# Mutating a nanobody against a CipC-like antibiotic response protein

The target is a CipC-like antibiotic response protein from leotiomyceta.

Target sequence: MFGWDDAQQSHQEVYGQGGYDNQAKFSHELIGGAAAFEGMKLFEDRQRSEGKPVSHQFAKELLAGFVGGEVDKLAETKGMDAWDAEQAKRKGKQQAENMYDQHYDGMDQYNPNQRDQPNFNY

Starting nanobody (VHH), numbered sequentially along the chain: QVQLAESGGGLVQPGGSLRLSCSASGGFDGIFLMGWYRQAPGKQRELVASILLLLPGPTNYADSVKGRFTISRDNVEKRVYLEMNNLKPEDTAVYYCNALKGALEYWGQGTQVTVSS

This is the structural model for those sequences.
């Protein structure tokens, strides 16, 4: 259910025009989805710069690290308490894993030389 | 700002062993990946090994060092180690500690490893 389109929409709502200035209530899914999109972008930039294959396990855990960091940044700027931040991390990491699985379906490992990066433009 | 400090480099004979150590100012706070890169004269810097600091803590190695090098961490001393065994002349390089915290990447100053008879 929560995939690339949902993450893109969440990212637009959180980082788009007026995002940080709004006092709009943010759900864990919204924060998580925005962080999943940005975390995936950071992951791809780094791993494609490295240019080497890694196991899916390593790739997914590294991706989760980037997502967690982005949630922490958003939690600080949006004034989220620790429980809300943890819930958003859980949602964001799961959504990022779903996005990874969708894009890299059929591969034995993460290999940037055998599949183009996802499209992050919107 | 994270500052990384490497130690353990030196001169060693082929077949020998060295253990590199890296510490981060403030410990592992917010750091989720640490690792080692190396750069030999006239070559591009290359990844040697990395370890994720979040459980389960998977590792990744360059093919050229698999079976000879081991990356590990000490959660009490807040250090990451690179155990280098069966060293070869082609392992001669400056070794750099590397860390990721959030979107930011940090580098140590490097420690020289020289493998020569």
């Amino acid at each position: 259910m929560f995939g690339w389109d949902d993450a893109q929409q969440s990212h637009q709502e959180v980082y788009g025009q007026g995002g940080y200035d709004n006092q709009a209530k943010f759900s864990h899914e919204l924060i998580g989805g925005a962080a999943a999109f940005e975390g995936m972008k950071l992951f791809e930039d780094r791993q494609r710069s490295e240019g080497k294959p890694v196991s899916h396990q390593f790739a997914k855990e590294l991706l989760a690290g980037f997502v967690g960091g982005e949630v922490d940044k958003l939690a600080e700027t949006k004034g989220m308490d620790a429980w809300d931040a943890e819930q958003a991390k859980r949602k964001g990491k799961q959504q990022a894993e779903n996005m990874y699985d969708q894009h890299y379906d059929g591969m034995d490992q993460y290999n940037p030389n055998q599949r183009d990066q996802p499209n992050f433009n919107y | 700002q994270v500052q990384l400090a490497e130690s353990g480099g030196g001169l060693v004979q082929p077949g020998g062993s060295l253990r590199l150590s890296c510490s981060a100012s403030g410990g592992f706070d917010g750091i989720f990946l640490m690792g080692w890169y190396r750069q030999a004269p006239g070559k591009q810097r290359e990844l040697v090994a990395s370890i994720l600091l979040l459980l389960p803590g998977p590792t990744n190695y360059a093919d050229s060092v698999k079976g000879r090098f081991t990356i590990s961490r000490d959660n009490v001393e807040k250090r990451v180690y690179l155990e280098m065994n069966n060293l070869k002349p082609e392992d001669t390089a400056v070794y750099y500690c590397n860390a990721l915290k959030g979107a930011l990447e940090y580098w140590g100053q490097g420690t020289q490893v020289t493998v020569s008879s």

All structures and outcomes here are computed predictions, and none rests on a binding measurement.

## Round 1: L55E and L100I

In the starting design, the first baseline, CDR2 residue L55 grazes target E61, and CDR3 residue L100 rests against target R46 and F66. With L55E and L100I together, predicted binding is unchanged, and the baseline stays. I100 keeps the leucine's partners. E55 remains at the edge of E61, probably too peripheral for the like charges to matter.

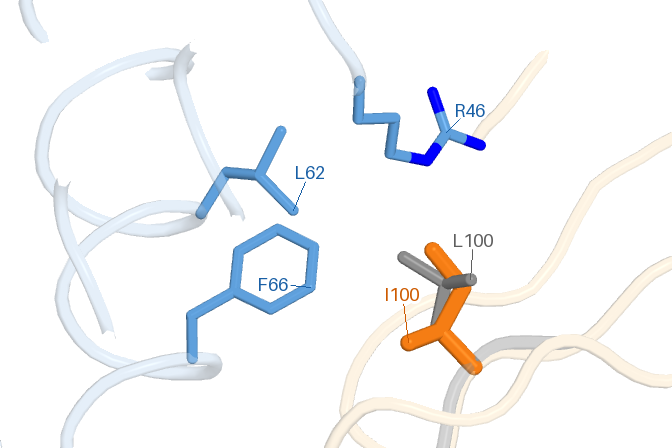
L100I beside target R46, L62 and F66, with the old side chain gray, the new one orange and target residues blue. Here and below, any dashes link polar atoms that lie close in one sampled model; some don't hold up in repeat predictions, and the text doesn't count them.

## Round 2: L100I

L100I alone replaces the leucine lying against target R46 and F66. The mutation is predicted to be neutral and is not kept. Isoleucine makes the same contacts, although binder P58 loses touch with target Q57. The site appears to accept either aliphatic shape.

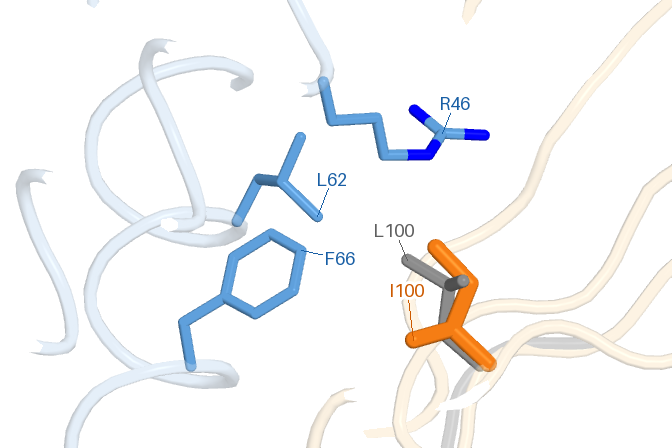
L100I with target R46, L62 and F66.

## Round 3: F32L, L33F and P58L

In CDR1, F32 covers target L62, G65 and F66, and L33 touches L62. In CDR2, P58 meets target Q57, F58 and E61. The variant carrying F32L, L33F and P58L is a far poorer predicted binder and is discarded. It cannot be placed on the target with confidence, so no contacts explain the loss and no single mutation can be blamed.

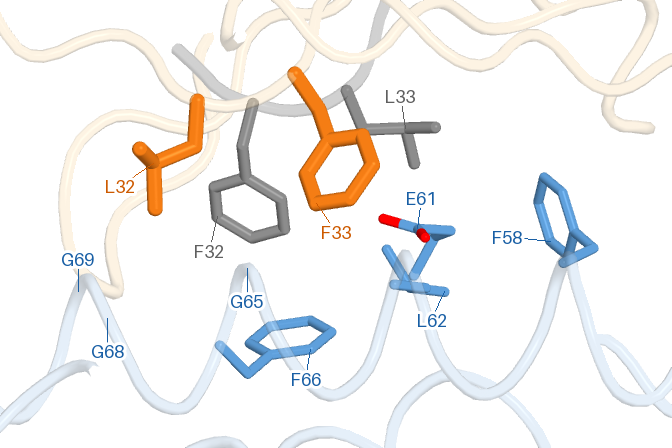
F32L and L33F near target F58, E61, L62, G65 and F66.

## Round 4: P56S, P58L and K101R

P56S and P58L replace CDR2 prolines that both touch target E61, with P58 also reaching Q57 and F58. K101R changes a CDR3 residue with no stable target contact. Predicted binding is unchanged, and none is retained.

S56 hydrogen-bonds to E61 through its backbone and side chain, while L58 keeps Q57 and F58 but leaves E61. R101 finds no steady partner, and binder N98 gains a hydrogen bond to target R46. The added bonds bring no net predicted gain in this combination.

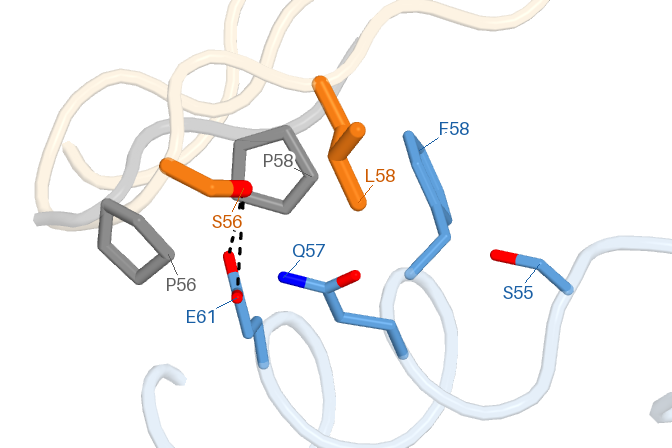
P56S and P58L with target S55, Q57, F58 and E61.

## Round 5: E105Q

E105Q removes the charge from a CDR3 residue that forms a salt bridge with target R46. The change is predicted to be neutral, so E105 stays. Q105 hydrogen-bonds to the same arginine, suggesting that an uncharged polar partner suffices here.

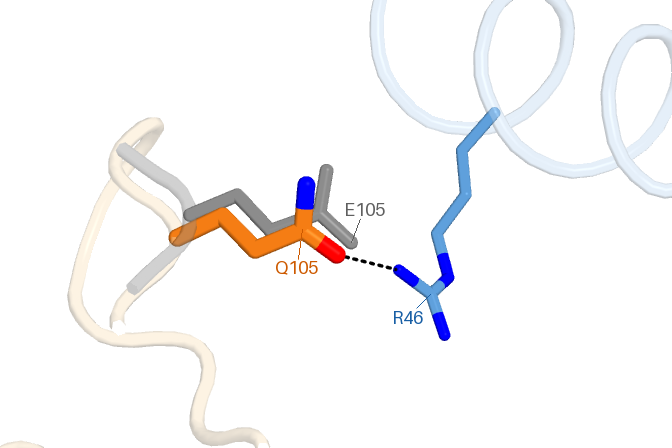
E105Q with target R46.

## Round 6: F32Y

F32Y adds a hydroxyl to the CDR1 ring covering target L62, G65 and F66. Predicted binding is reduced, and the mutation is dropped. Y32 keeps L62 and G65 but loses F66, and binder A103 parts from target L42. The hydroxyl probably fits badly in this nonpolar patch and shifts the ring.

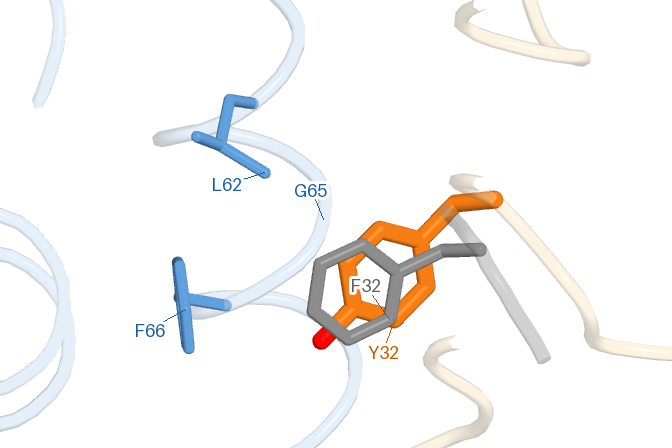
F32Y with target L62, G65 and F66.

## Round 7: A103T

A103T enlarges a CDR3 residue whose methyl group touches target L42. The variant is a better predicted binder and becomes the baseline. T103 retains L42 and also reaches target G69. Glycine leaves the helix surface open, and the larger threonine plausibly fills space that alanine left empty.

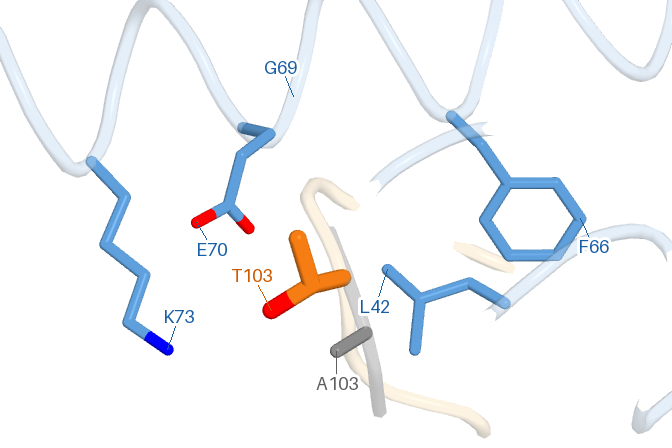
A103T with target L42, F66, G69, E70 and K73.

## Round 8: L52D and N98Q

CDR2 residue L52 sits against target F58, E61 and L62, while CDR3 residue N98 hydrogen-bonds to target R46 in this baseline. Together, L52D and N98Q are predicted to be strongly deleterious, and both are discarded.

Q98 preserves the hydrogen bond. D52 loses L62 and brings a negative charge close to E61, and binder T103 slips off target G69. Repulsion and lost hydrophobic contact make L52D the likelier cause, although it is not tested alone.

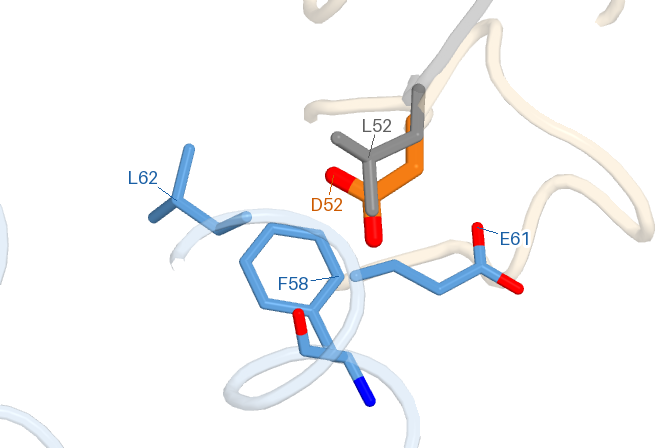
L52D with target F58, E61 and L62.

## Round 9: G102K and T103V

In CDR3, G102 lightly brushes target G65 and G69, and T103 contacts L42 and G69. Combining G102K with T103V gives a poorer predicted binder, so the baseline stands. K102 forms a salt bridge with target E76, but V103 holds only L42. The new bridge may not repay the lost G69 contact or the loop flexibility that glycine allowed.

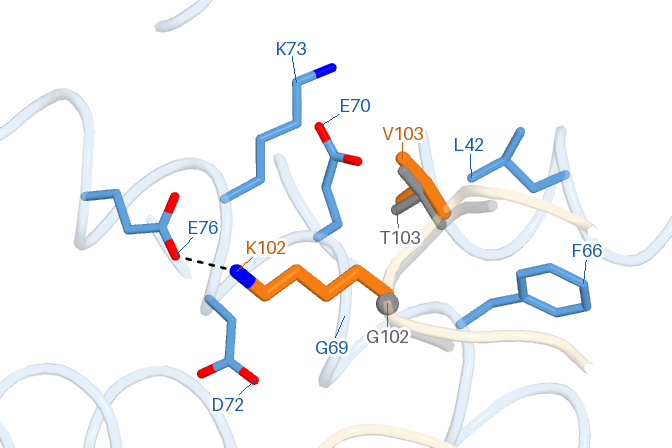
G102K and T103V with target L42, G69 and E76 among the residues drawn.

## Round 10: P56S and P58L

P56S and P58L return, now alongside T103 and without K101R. The prolines again start against target E61, with P58 also touching Q57 and F58. Predicted binding is improved, and both mutations enter the baseline.

S56 offers E61 backbone and side-chain hydrogen bonds that proline cannot donate, and L58 lies against Q57 and F58. Binder L33 and L55 gain contact with target L62 and E61, respectively. Positions 56 and 58 behave as in round 4, so the different outcome may reflect T103 or the absence of K101R.

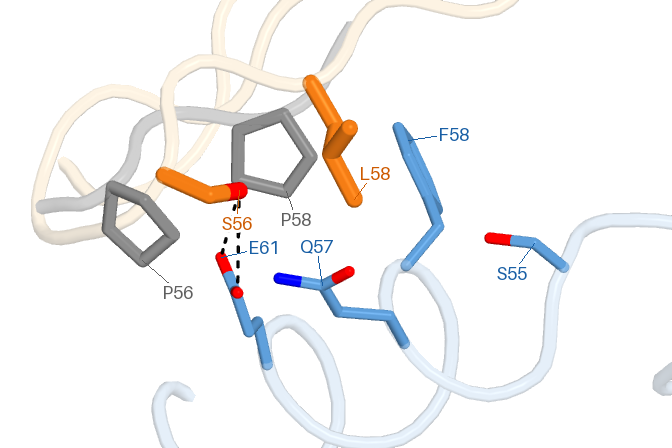
P56S and P58L beside target S55, Q57, F58 and E61.

## Round 11: L33Y

L33Y puts an aromatic ring at the CDR1 position touching target L62. Predicted binding is unchanged, and the baseline keeps its leucine. Y33 maintains L62 and extends to target R46, both lying against it and hydrogen-bonding to it. There is evidently room for the ring, but the extra contacts yield no clear predicted benefit.

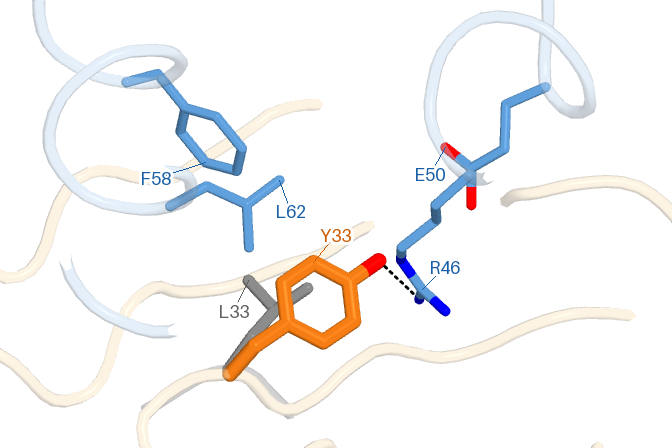
L33Y with target R46, E50, F58 and L62.

## Round 12: L33Y, L54T and T103R

L33Y is now combined with L54T and T103R. Beforehand, L33 touches target L62, CDR2 residue L54 has no stable partner, and T103 contacts target L42, G69, E70 and K73. The combination is predicted to be beneficial and becomes the baseline.

Y33 lies against target R46, F58 and L62. T54 hydrogen-bonds to target E61, which loses its contact with binder L55 and its bond to the S56 backbone. R103 keeps L42 and forms salt bridges with target E38 and E70, despite the nearby positive charge of K73. Since L33Y alone is neutral, the new polar contacts probably contribute, but their shares cannot be separated.

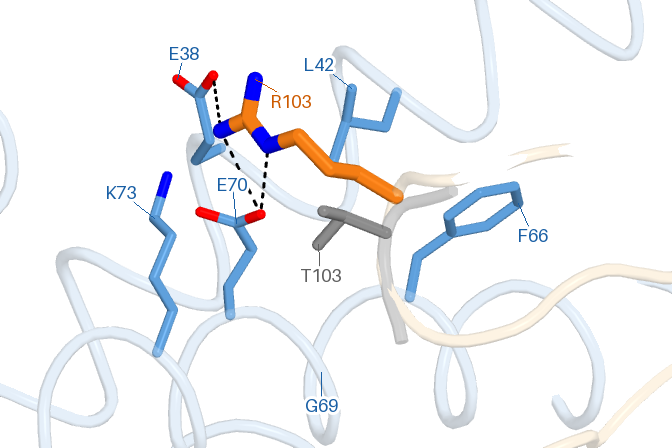
T103R with target E38, L42, F66, G69, E70 and K73.

## Round 13: T59P and L100P

T59P and L100P place prolines in CDR2, where T59 skims target F58, and in CDR3, where L100 meets target R46 and F66. Predicted binding is reduced, and neither is kept. Both prolines retain those partners, and binder R103 adds close contact with target E38, so the contacts do not explain the decline. Backbone strain is one possibility.

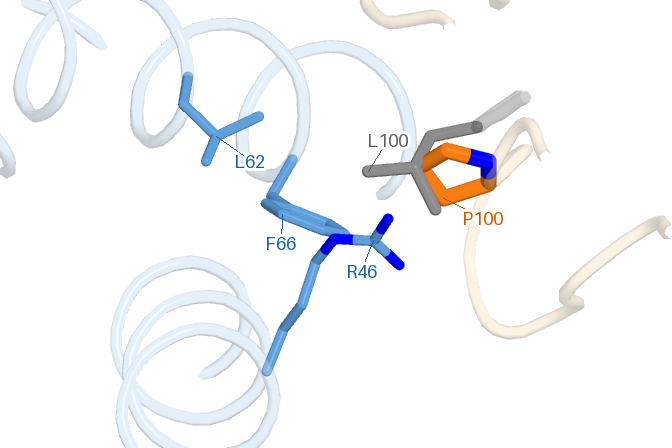
L100P with target R46, L62 and F66.

## Round 14: E105Y

E105Y replaces the glutamate paired with target R46. The mutation is predicted to be deleterious and is set aside. Y105 only grazes the arginine. Because glutamine was tolerated in round 5, the likely cost is the loss of a well-placed polar partner rather than of the charge itself.

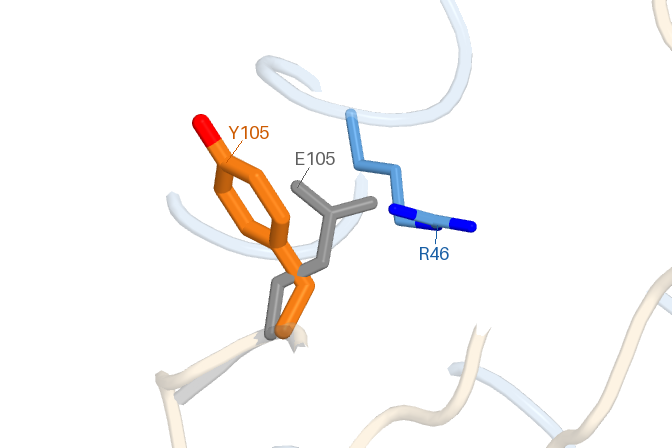
E105Y with target R46.

## Round 15: S50P and S56G

In CDR2, S50 has marginal contact with target F58, and S56 hydrogen-bonds to target E61. The variant with S50P and S56G is a poorer predicted binder, leaving the baseline in place.

P50 presses more closely against F58, but G56 makes no stable contact. Binder Y33 and N60 both lose F58, with N60 moving to target loop residues P53 and V54. Either the missing hydrogen bond or this rearrangement could account for the result.

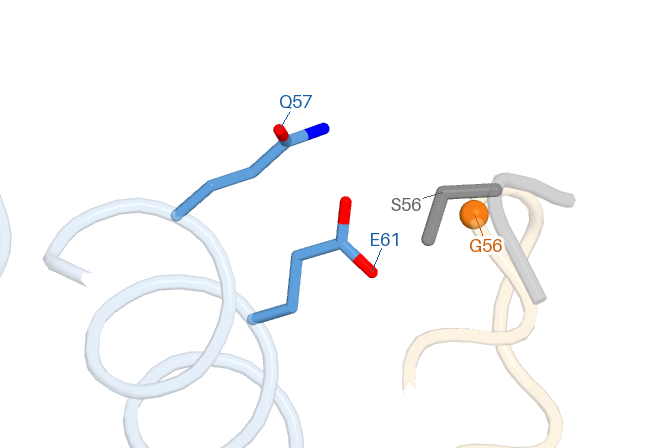
S56G with target Q57 and E61.

## Round 16: F32W and G102D

F32W enlarges the ring over target L62, G65 and F66, while G102D adds an acid where glycine just reaches target F66 and G69. Predicted binding is sharply reduced, and the pair is rejected.

W32 keeps the phenylalanine's partners, but D102 lies close to the like-charged target D72. Binder Y33 loses target F58, binder L52 loses L62, and R103 gives up its E38 salt bridge while moving against K73. Repulsion and the bulkier ring may both unsettle the interface.

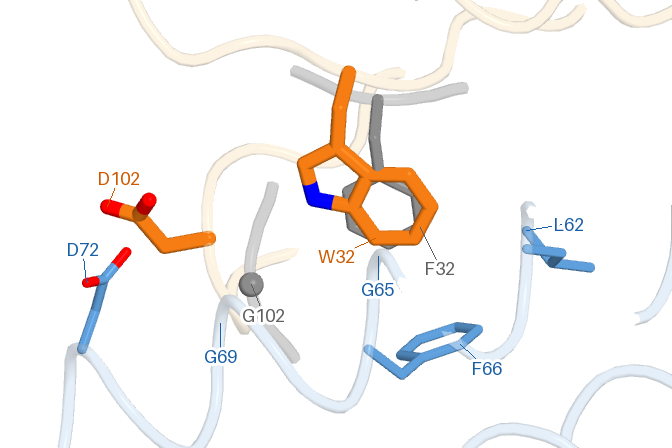
F32W and G102D with target L62, G65, F66, G69 and D72.

## The final design

The round 12 variant is the best overall. It differs from the start by L33Y, L54T, P56S, P58L and A103R, and is a far better predicted binder with a confidently modelled interface.

Final sequence: QVQLAESGGGLVQPGGSLRLSCSASGGFDGIFYMGWYRQAPGKQRELVASILLTLSGLTNYADSVKGRFTISRDNVEKRVYLEMNNLKPEDTAVYYCNALKGRLEYWGQGTQVTVSS

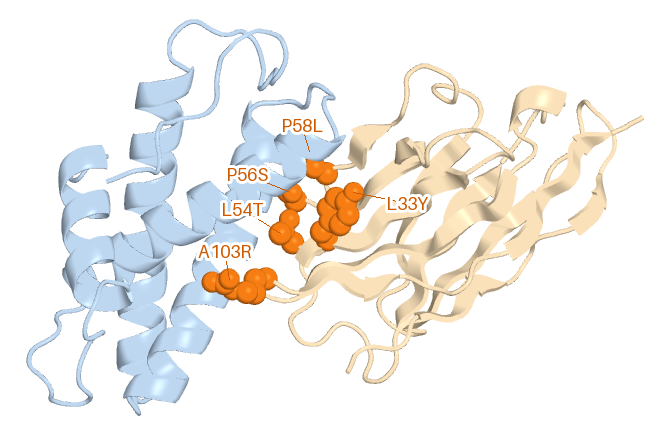
The final complex, with the target pale blue, the binder pale orange and side chains that differ from the start as orange spheres.

## What the target wants from a binder

The predictions favor hydrophobic cover for the helical surface formed by target F58, L62, G65 and F66. Binder F32, Y33, L52, L58 and L100 supply it. Phenylalanine is the preferred residue among those tried at 32, while position 100 accepts leucine or isoleucine.

Around that patch, they favor matched polar partners. Binder T54 and S56 hydrogen-bond to target E61. Framework Y37, together with N98 and E105, engages target R46, and Y37 also bonds to target E50. Glutamine can serve at 105. Position 103 favors more reach than alanine offers: threonine extends to target G69, and the final arginine spans L42 and the acidic E38 and E70.

The predictions argue against tyrosine at binder positions 32 and 105. Less certainly, because these changes come only in combinations, they disfavor acids at 52 and 102 near target E61 and D72, replacement of G102 more generally, glycine at 56, and new prolines at 50, 59 or 100.